User: The target is enterobactin synthase component D from Sulfitobacter: MLDTAAILKAARGLFDVPLGVGLTDPAAVQPPLYPVEEQALTGAIPARRREFAAGRAAARLALLDAGHPAQAIPVQDNRAPVWPRKIVGSITHSRQLCLAVVSGEAQALGVDAEIVQAMDEDMVSTICSEREISQESVLSRDRLALTIFCAKEAAYKAQFPLTGALFGFEVLDVSVYPDAGCFDARFTRTVGPFAVGDSLPGRFAEVAGHLVTGVAIGQRDAEGA

The starting minibinder is: MSELPDLTEEVLAAIERLADEGDPIAEFLFQQALRYDDSIGRNAMLGQLAAIALERVEAARRR

Folding the sequences together gives this model.
């Protein structure tokens, strides 16, 4: 049994914005999906169905935690979740957990959770540039590479609702600061409103055998500012 | 950018089987391959990892 309280605390610590957090076990029985959510699962293998259902259950727990009613979270044509009005969020899963975060006070959120495990050199060279893997760090090579991967996923997920851009690992250049539990994901090319050298700051923590990362973009502006 | 692979349900099941047999690299790759079909905007990062997953399955079949 994973330490649920520790995971929730770690997830809250990844963000400064007011946050709702939800956590489910993908191996557990989940509440039924809404009919509109089932549309995303045509032809899905059982593993995909389990993680999708647990992810949507986690997202509803996150909404409730933030003081919003549980509701359907369908999938858009671009595969992004459809969040309630004025709410942004992100969902991540492993075979051991599904984690969701939501906020009414950010423009976008990204969260990623990865089981801490080995990475071979093909994975490392695919995920990381030479600069990234050679940066001075107290982390082992495997852990540094996993942290960079997890950071890139959180940053990608946070920026996608704003840009619609599809890009590979090379478009982000990650610097990791283990003592502070944070990172910067810097754009290596122009992506929508982001210029070369623009950076998305993020945080990470290790909890319950998982590495978790979070990126928040902007505070949602009030009218007339 | 290289054309990203489409993963069939057969390939997903094959990499899952390798992961269930205790290959920790296959476990990581399966999670990323599964996310690729379900990812926001067909995340090209996950597509790069899905290509590795496909090659691992094909290599296992040749043995």
């Amino acid at each position: 049994m994973l330490d649920t309280a520790a995971i929730l605390k770690a997830a809250r610590g990844l963000f400064d914005v007011p946050l709702g957090v939800g956590l489910t076990d993908p191996a557990a029985v989940q509440p039924p999906l809404y009919p509109v959510e089932e549309q995303a699962l045509t032809g899905a293998i059982p593993a995909r169905r389990r993680e999708f259902a647990a992810g949507r259950a986690a997202a509803r727990l996150a909404l409730l935690d933030a003081g919003h009613p549980a509701q359907a979270i369908p999938v858009q044509d671009n595969r992004a979740p459809v969040w309630p009005r004025k709410i942004v969020g992100s969902i991540t899963h492993s075979r051991q957990l599904c984690l969701a975060v939501v906020s009414g006070e950010a423009q976008a959120l990204g969260v990623d959770a990865e089981i801490v495990q080995a990475m071979d050199e093909d994975m490392v060279s695919t995920i990381c540039s030479e600069r990234e893997i050679s940066q001075e760090s107290v982390l082992s090579r495997d852990r540094l590479a996993l942290t960079i991967f997890c950071a890139k996923e959180a940053a990608y997920k946070a920026q996608f609702p704003l840009t619609g851009a599809l890009f590979g690992f090379e478009v982000l250049d990650v610097s990791v600061y283990p003592d502070a539990g944070c990172f910067d994901a810097r754009f290596t090319r122009t992506v929508g409103p982001f210029a070369v050298g623009d950076s998305l700051p993020g945080r990470f923590a290790e909890v319950a055998g998982h590495l978790v990362t979070g990126v928040a973009i902007g505070q949602r502006d009030a009218e007339g500012a | 950018m290289s054309e990203l692979p489409d993963l069939t349900e057969e390939v997903l099941a094959a990499i899952e089987r390798l992961a269930d047999e205790g290959d920790p690299i296959a476990e990581f790759l399966f999670q990323q391959a599964l996310r690729y079909d379900d990812s926001i905007g067909r995340n090209a990062m996950l597509g790069q990892l899905a290509a590795i997953a496909l090659e691992r399955v094909e290599a296992a079949r040749r043995r």

Reply: All structures and changes in binding discussed here are predictions, not measurements.

User: Binder A44, in helix 3, touches target F167. Is the A44P candidate predicted to bind more strongly?

Reply: Yes, it appears to, and it becomes the template for further replacements. Proline reaches target Y156 and L166 as well as F167, and covering more of this hydrophobic patch probably helps.

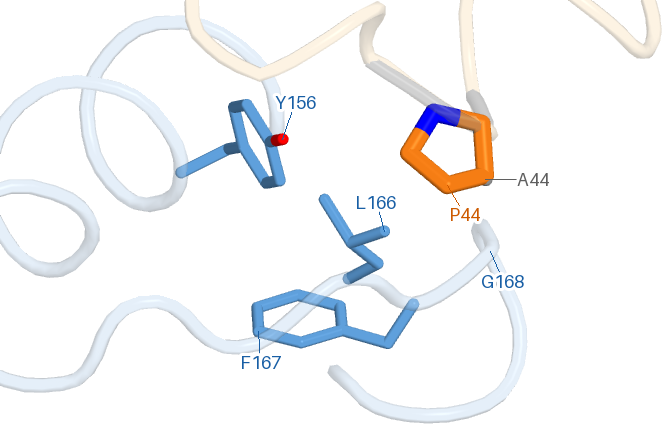
A44P beside target Y156, L166 and F167, with the old side chain gray, the new one orange and target residues blue. Here and below, any dashes link polar atoms that lie close in one sampled model; only those that persist from model to model count as bonds in the text.

User: Binder L46, in helix 3, rests against target F149 and E153. After L46Q, how well does it bind?

Reply: Probably about as well as before, so the template stays. Glutamine gives up that packing for a hydrogen bond to E153, apparently an even trade.

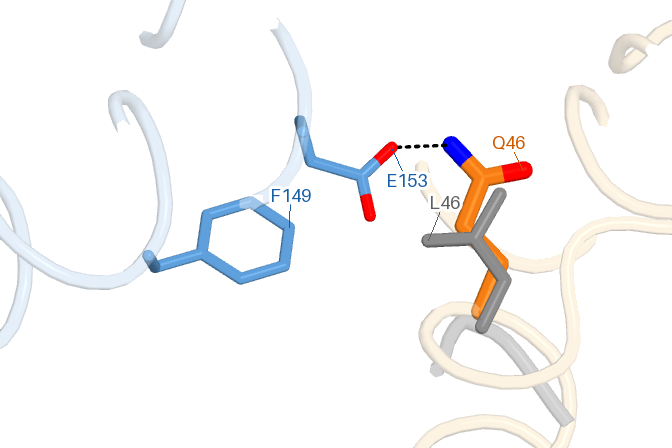
L46Q with target F149 and E153.

User: In helix 2, Q32 hydrogen-bonds to target E114 and contacts F149. What does Q32F do to complex formation?

Reply: Complex formation is predicted to be disfavoured. Phenylalanine meets target M123 instead, and binder F28 also loses F149. The ring cannot hydrogen-bond to E114, a likely cost.

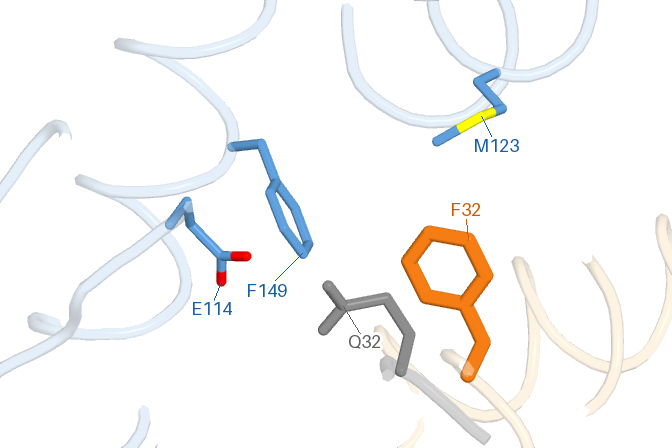
Q32F with target E114, M123 and F149.

User: Binder P44 lies against target Y156, L166 and F167. Does P44D weaken or strengthen binding?

Reply: It weakens predicted binding. Aspartate keeps only F167, and its charge probably suits this nonpolar surface poorly.

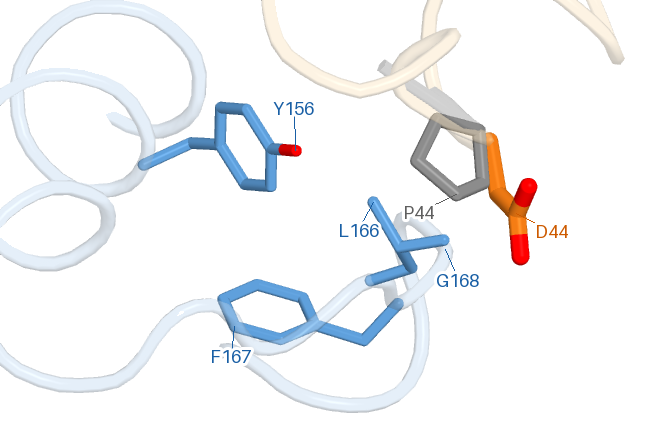
P44D with target Y156, L166 and F167.

User: R35, in helix 2, forms salt bridges with target D112 and E114 and hydrogen bonds with T92, H93 and A113. Would R35K tighten or loosen the grip?

Reply: It is predicted to tighten it, and K35 joins the template. Lysine keeps both salt bridges and packing against H93, without those hydrogen bonds. Its smaller charged group may fit this acidic site more easily.

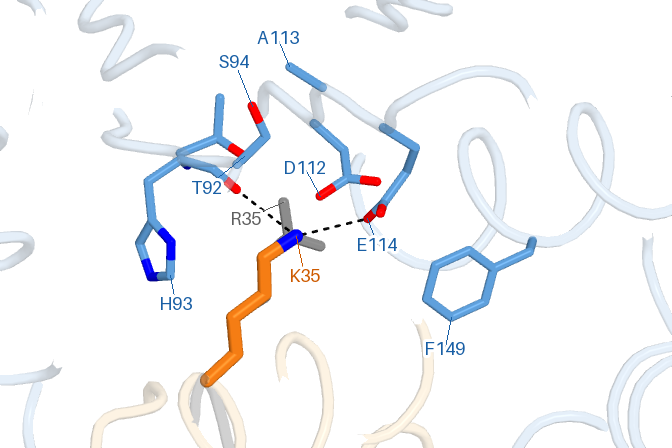
R35K with target H93, D112 and E114.

User: On this template, P44 still touches target Y156, L166 and F167. Is P44D predicted to bind more strongly here?

Reply: No, it appears to bind more weakly. Contact again shrinks to F167, suggesting the same mismatch whether binder position 35 holds arginine or lysine.

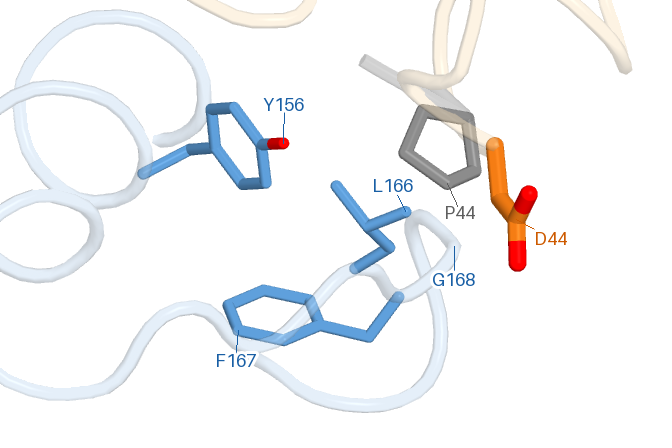
P44D beside target Y156, L166 and F167.

User: Binder D38, in helix 2, touches target R48, while binder Q48, in helix 3, hydrogen-bonds to the backbone of target F169. How well does D38I+Q48V bind?

Reply: Less well than the template, by prediction. Isoleucine stays against R48, but valine loses the hydrogen bond and only grazes target T126. Removing either that bond or an acid near arginine could be responsible.

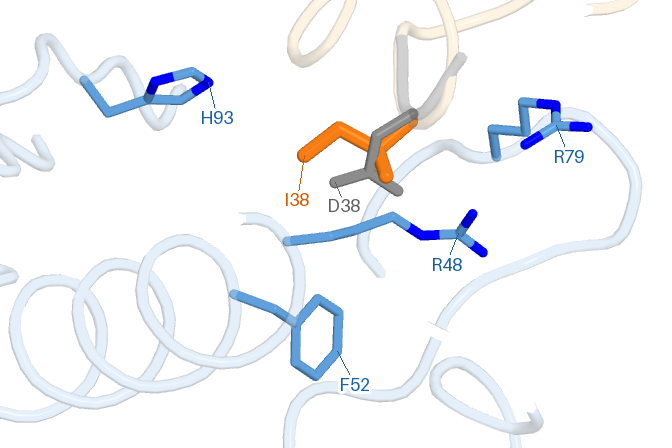
D38I with target R48 and R79.

User: F28, in helix 2, nestles against target Q117, M123 and F149, and binder loop residue R42 sits by the like-charged target R79. How does F28M+R42M affect complex formation?

Reply: It is predicted to be strongly disfavoured. M28 contacts target M119, M123 and F149, M42 only brushes target L166, and binder E9, D37 and I40 each lose a hydrogen bond. Those losses and the missing ring may both matter, but neither replacement can be singled out.

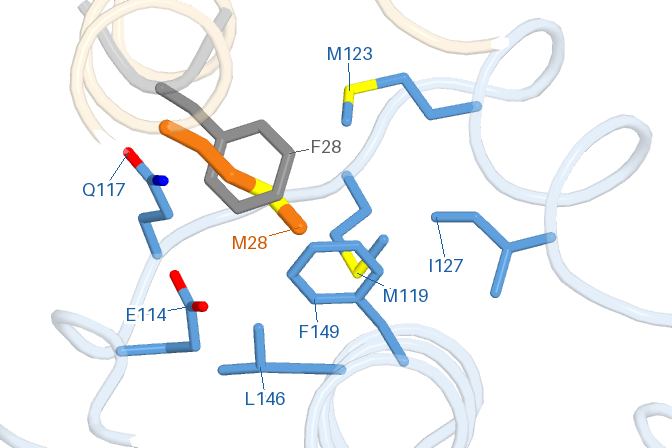
F28M with target Q117, M119, M123 and F149.

User: D37, in helix 2, pairs with target R48 and hydrogen-bonds to R79. Binder loop residue I40 contacts target A80, F160 and Y156. Does D37A+I40G weaken or strengthen binding?

Reply: It strengthens modelled binding, and both replacements enter the template. Alanine still touches R48, while glycine makes little contact. The backbones of binder D38 and R42 now hydrogen-bond to target R79 and Y156, respectively. The loop may settle more comfortably, though the credit belongs to the pair.

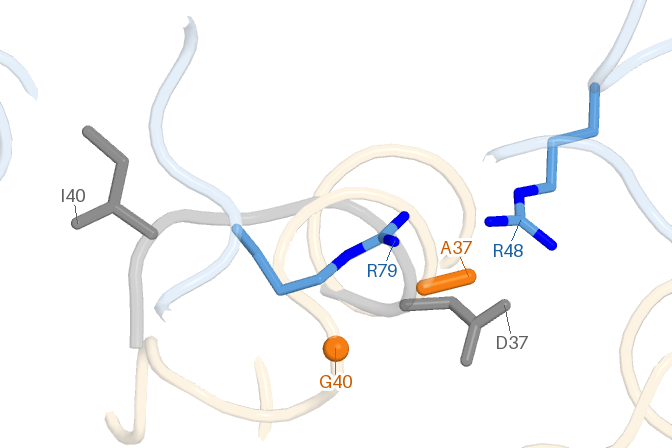
D37A+I40G with target R48 and R79, the old binder laid onto the new pose.

User: L12, in helix 1, just skims target I45 and R48. Would L12I tighten or loosen the grip?

Reply: Neither is expected, so leucine stays. Isoleucine settles against I45 while binder F30 loses that contact, perhaps cancelling any gain.

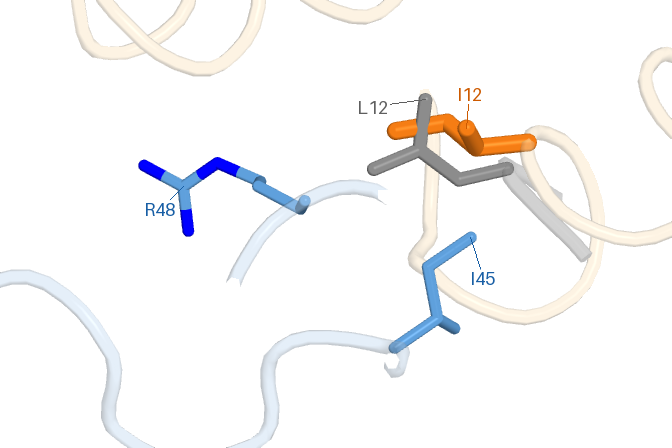
L12I with target I45 and R48.

User: E9, also in helix 1, touches target G43 and A44, hydrogen-bonds to the I45 backbone and pairs with R48. Is E9K predicted to bind more strongly?

Reply: No, it appears weaker. Lysine merely rests on I45. Reversing the charge removes the salt bridge and hydrogen bond, which probably explains the decline.

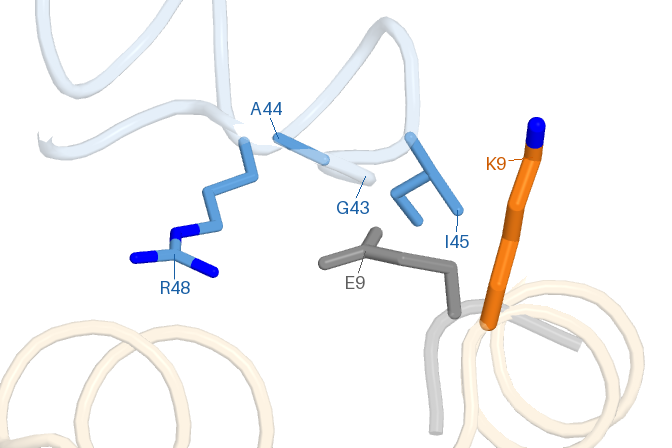
E9K with target G43, A44, I45 and R48.

User: Binder A37 lies against target R48. How well does the A37V candidate bind?

Reply: It is expected to bind about as well as the template, which keeps alanine. Valine touches the same residue, so its extra bulk seems to add little.

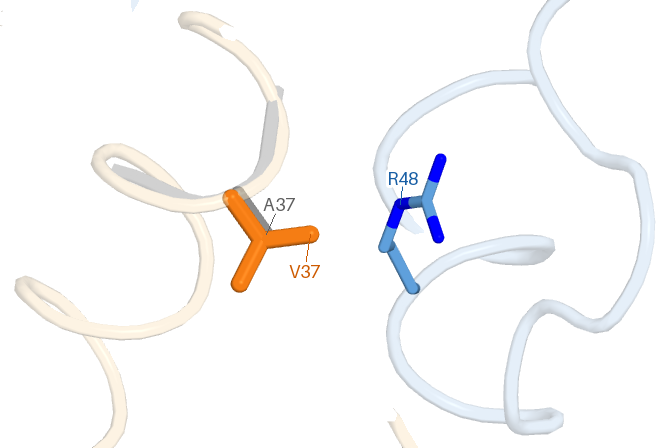
A37V with target R48.

User: Q31, in helix 2, hydrogen-bonds to target H93 and contacts S94 and R95. What is the outlook for complex formation with Q31R?

Reply: It is predicted to be unaffected, and Q31 stays. Arginine keeps R95 and exchanges the other contacts for a salt bridge with target E51, plausibly of similar worth.

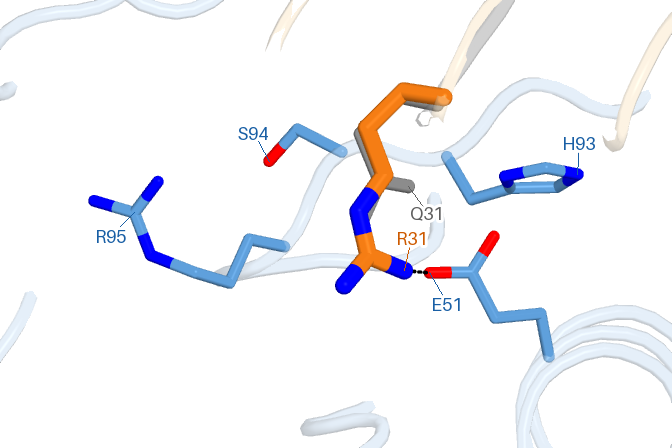
Q31R with target E51, H93, S94 and R95.

User: Binder L12 lightly contacts target I45 and R48, and binder F28 sits against target Q117, M123 and F149. Does L12K+F28G weaken or strengthen binding?

Reply: It weakens computed binding. Lysine finds no stable partner, and glycine scarcely reaches Q117 and M123. Lost aromatic packing is a plausible cause, although L12K may contribute.

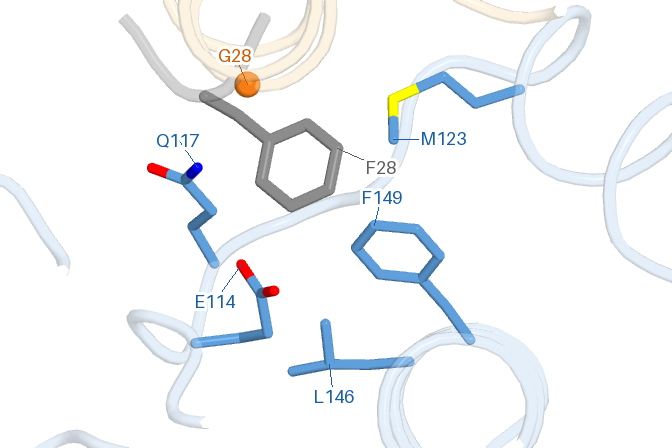
F28G with target Q117, M123 and F149.

User: M1, at the binder's N-terminus, touches target F167. Would M1A tighten or loosen the grip?

Reply: Neither, in the prediction, so the template is unchanged. Alanine has no lasting target contact, suggesting that methionine contributes little there.

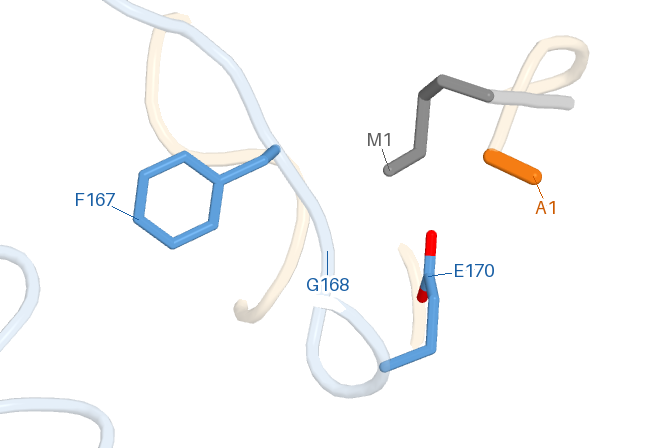
M1A with target F167.

User: Binder D38 now forms a salt bridge with target R48, lies near E51 and hydrogen-bonds through its backbone to R79. Is D38A predicted to bind more strongly?

Reply: No, it appears to bind more weakly. Alanine retains only the backbone bond. The salt bridge probably outweighs any repulsion from target E51.

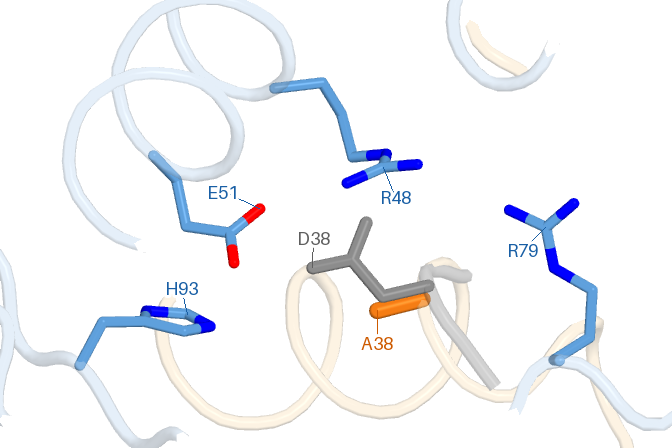
D38A with target R48, E51 and R79.

User: L34, in helix 2, lies against target R48 and H93. After L34Y, how well does it bind?

Reply: It is predicted to bind less well. Tyrosine touches target R48 and E51 and hydrogen-bonds to the R48 backbone. However, binder F30 loses target I45 and A47, and binder Q31 loses its bond to H93, so the larger ring may displace its neighbours.

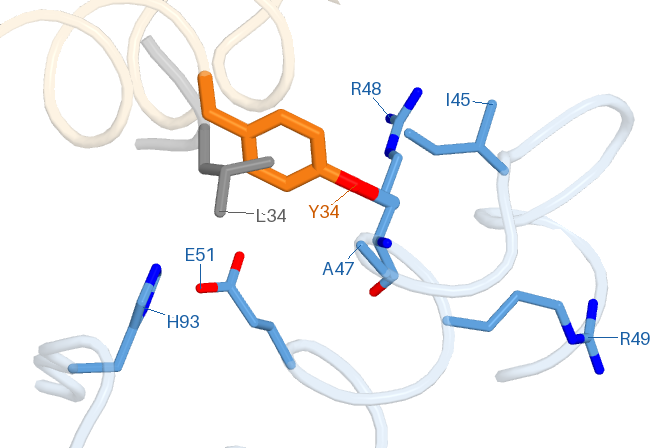
L34Y with target I45, A47, R48, E51 and H93.

User: Binder P44 covers target Y156, L166 and F167. What does P44A do to complex formation on this template?

Reply: It is predicted to leave it about the same, so proline stays. Alanine here contacts L166 and F167, and its backbone hydrogen-bonds to Y156. Engaging the whole patch seems to matter more than proline itself.

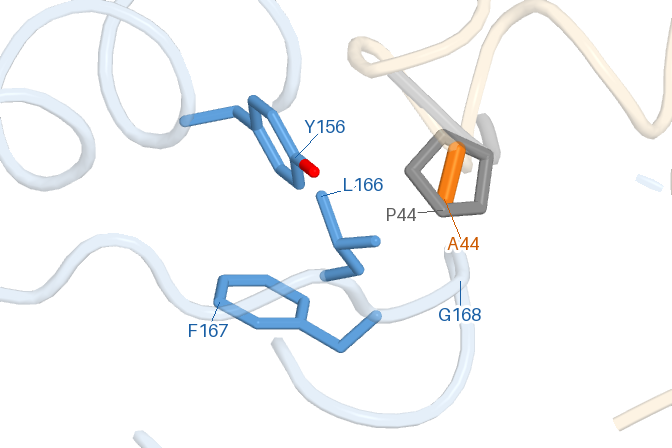
P44A with target Y156, L166 and F167.

User: Which candidate is best overall?

Reply: The template carrying R35K+D37A+I40G+A44P, which is predicted to bind far better than the start and has a confidently modelled interface. Its sequence is: MSELPDLTEEVLAAIERLADEGDPIAEFLFQQALKYADSGGRNPMLGQLAAIALERVEAARRR

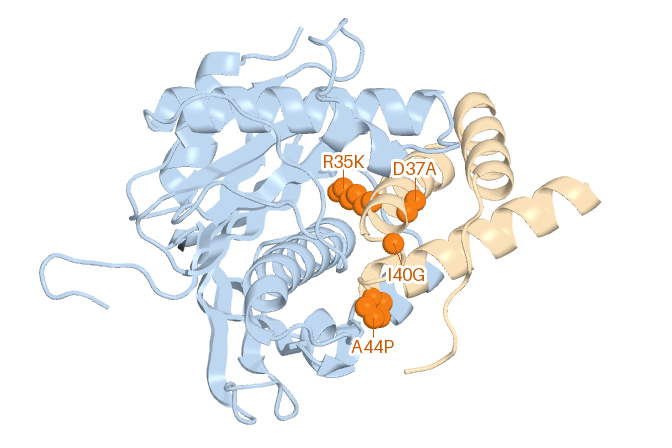
The final complex, with the target pale blue, the binder pale orange and side chains that differ from the start as orange spheres.

User: What does this target want from a binder?

Reply: The predictions favour matched charges beside hydrophobic packing. Target D112 and E114 suit a positive residue at binder position 35, preferably lysine, with the hydrogen-bonding Q32 nearby. Target R48 suits acids at binder positions 9 and 38.

Binder F28 and L49 cover target F149, while M45 and a compact nonpolar residue at 44 cover target Y156 and F167, though only contacts support the roles of M45 and L49. Small residues at binder positions 37 and 40 are favoured together, and positions 1, 12, 31 and 46 tolerate the replacements tried.

The predictions argue against aspartate at binder position 44, lysine at 9, alanine at 38 and aromatic rings at 32 or 34. Keeping F28 also looks prudent, although that evidence comes only from paired replacements.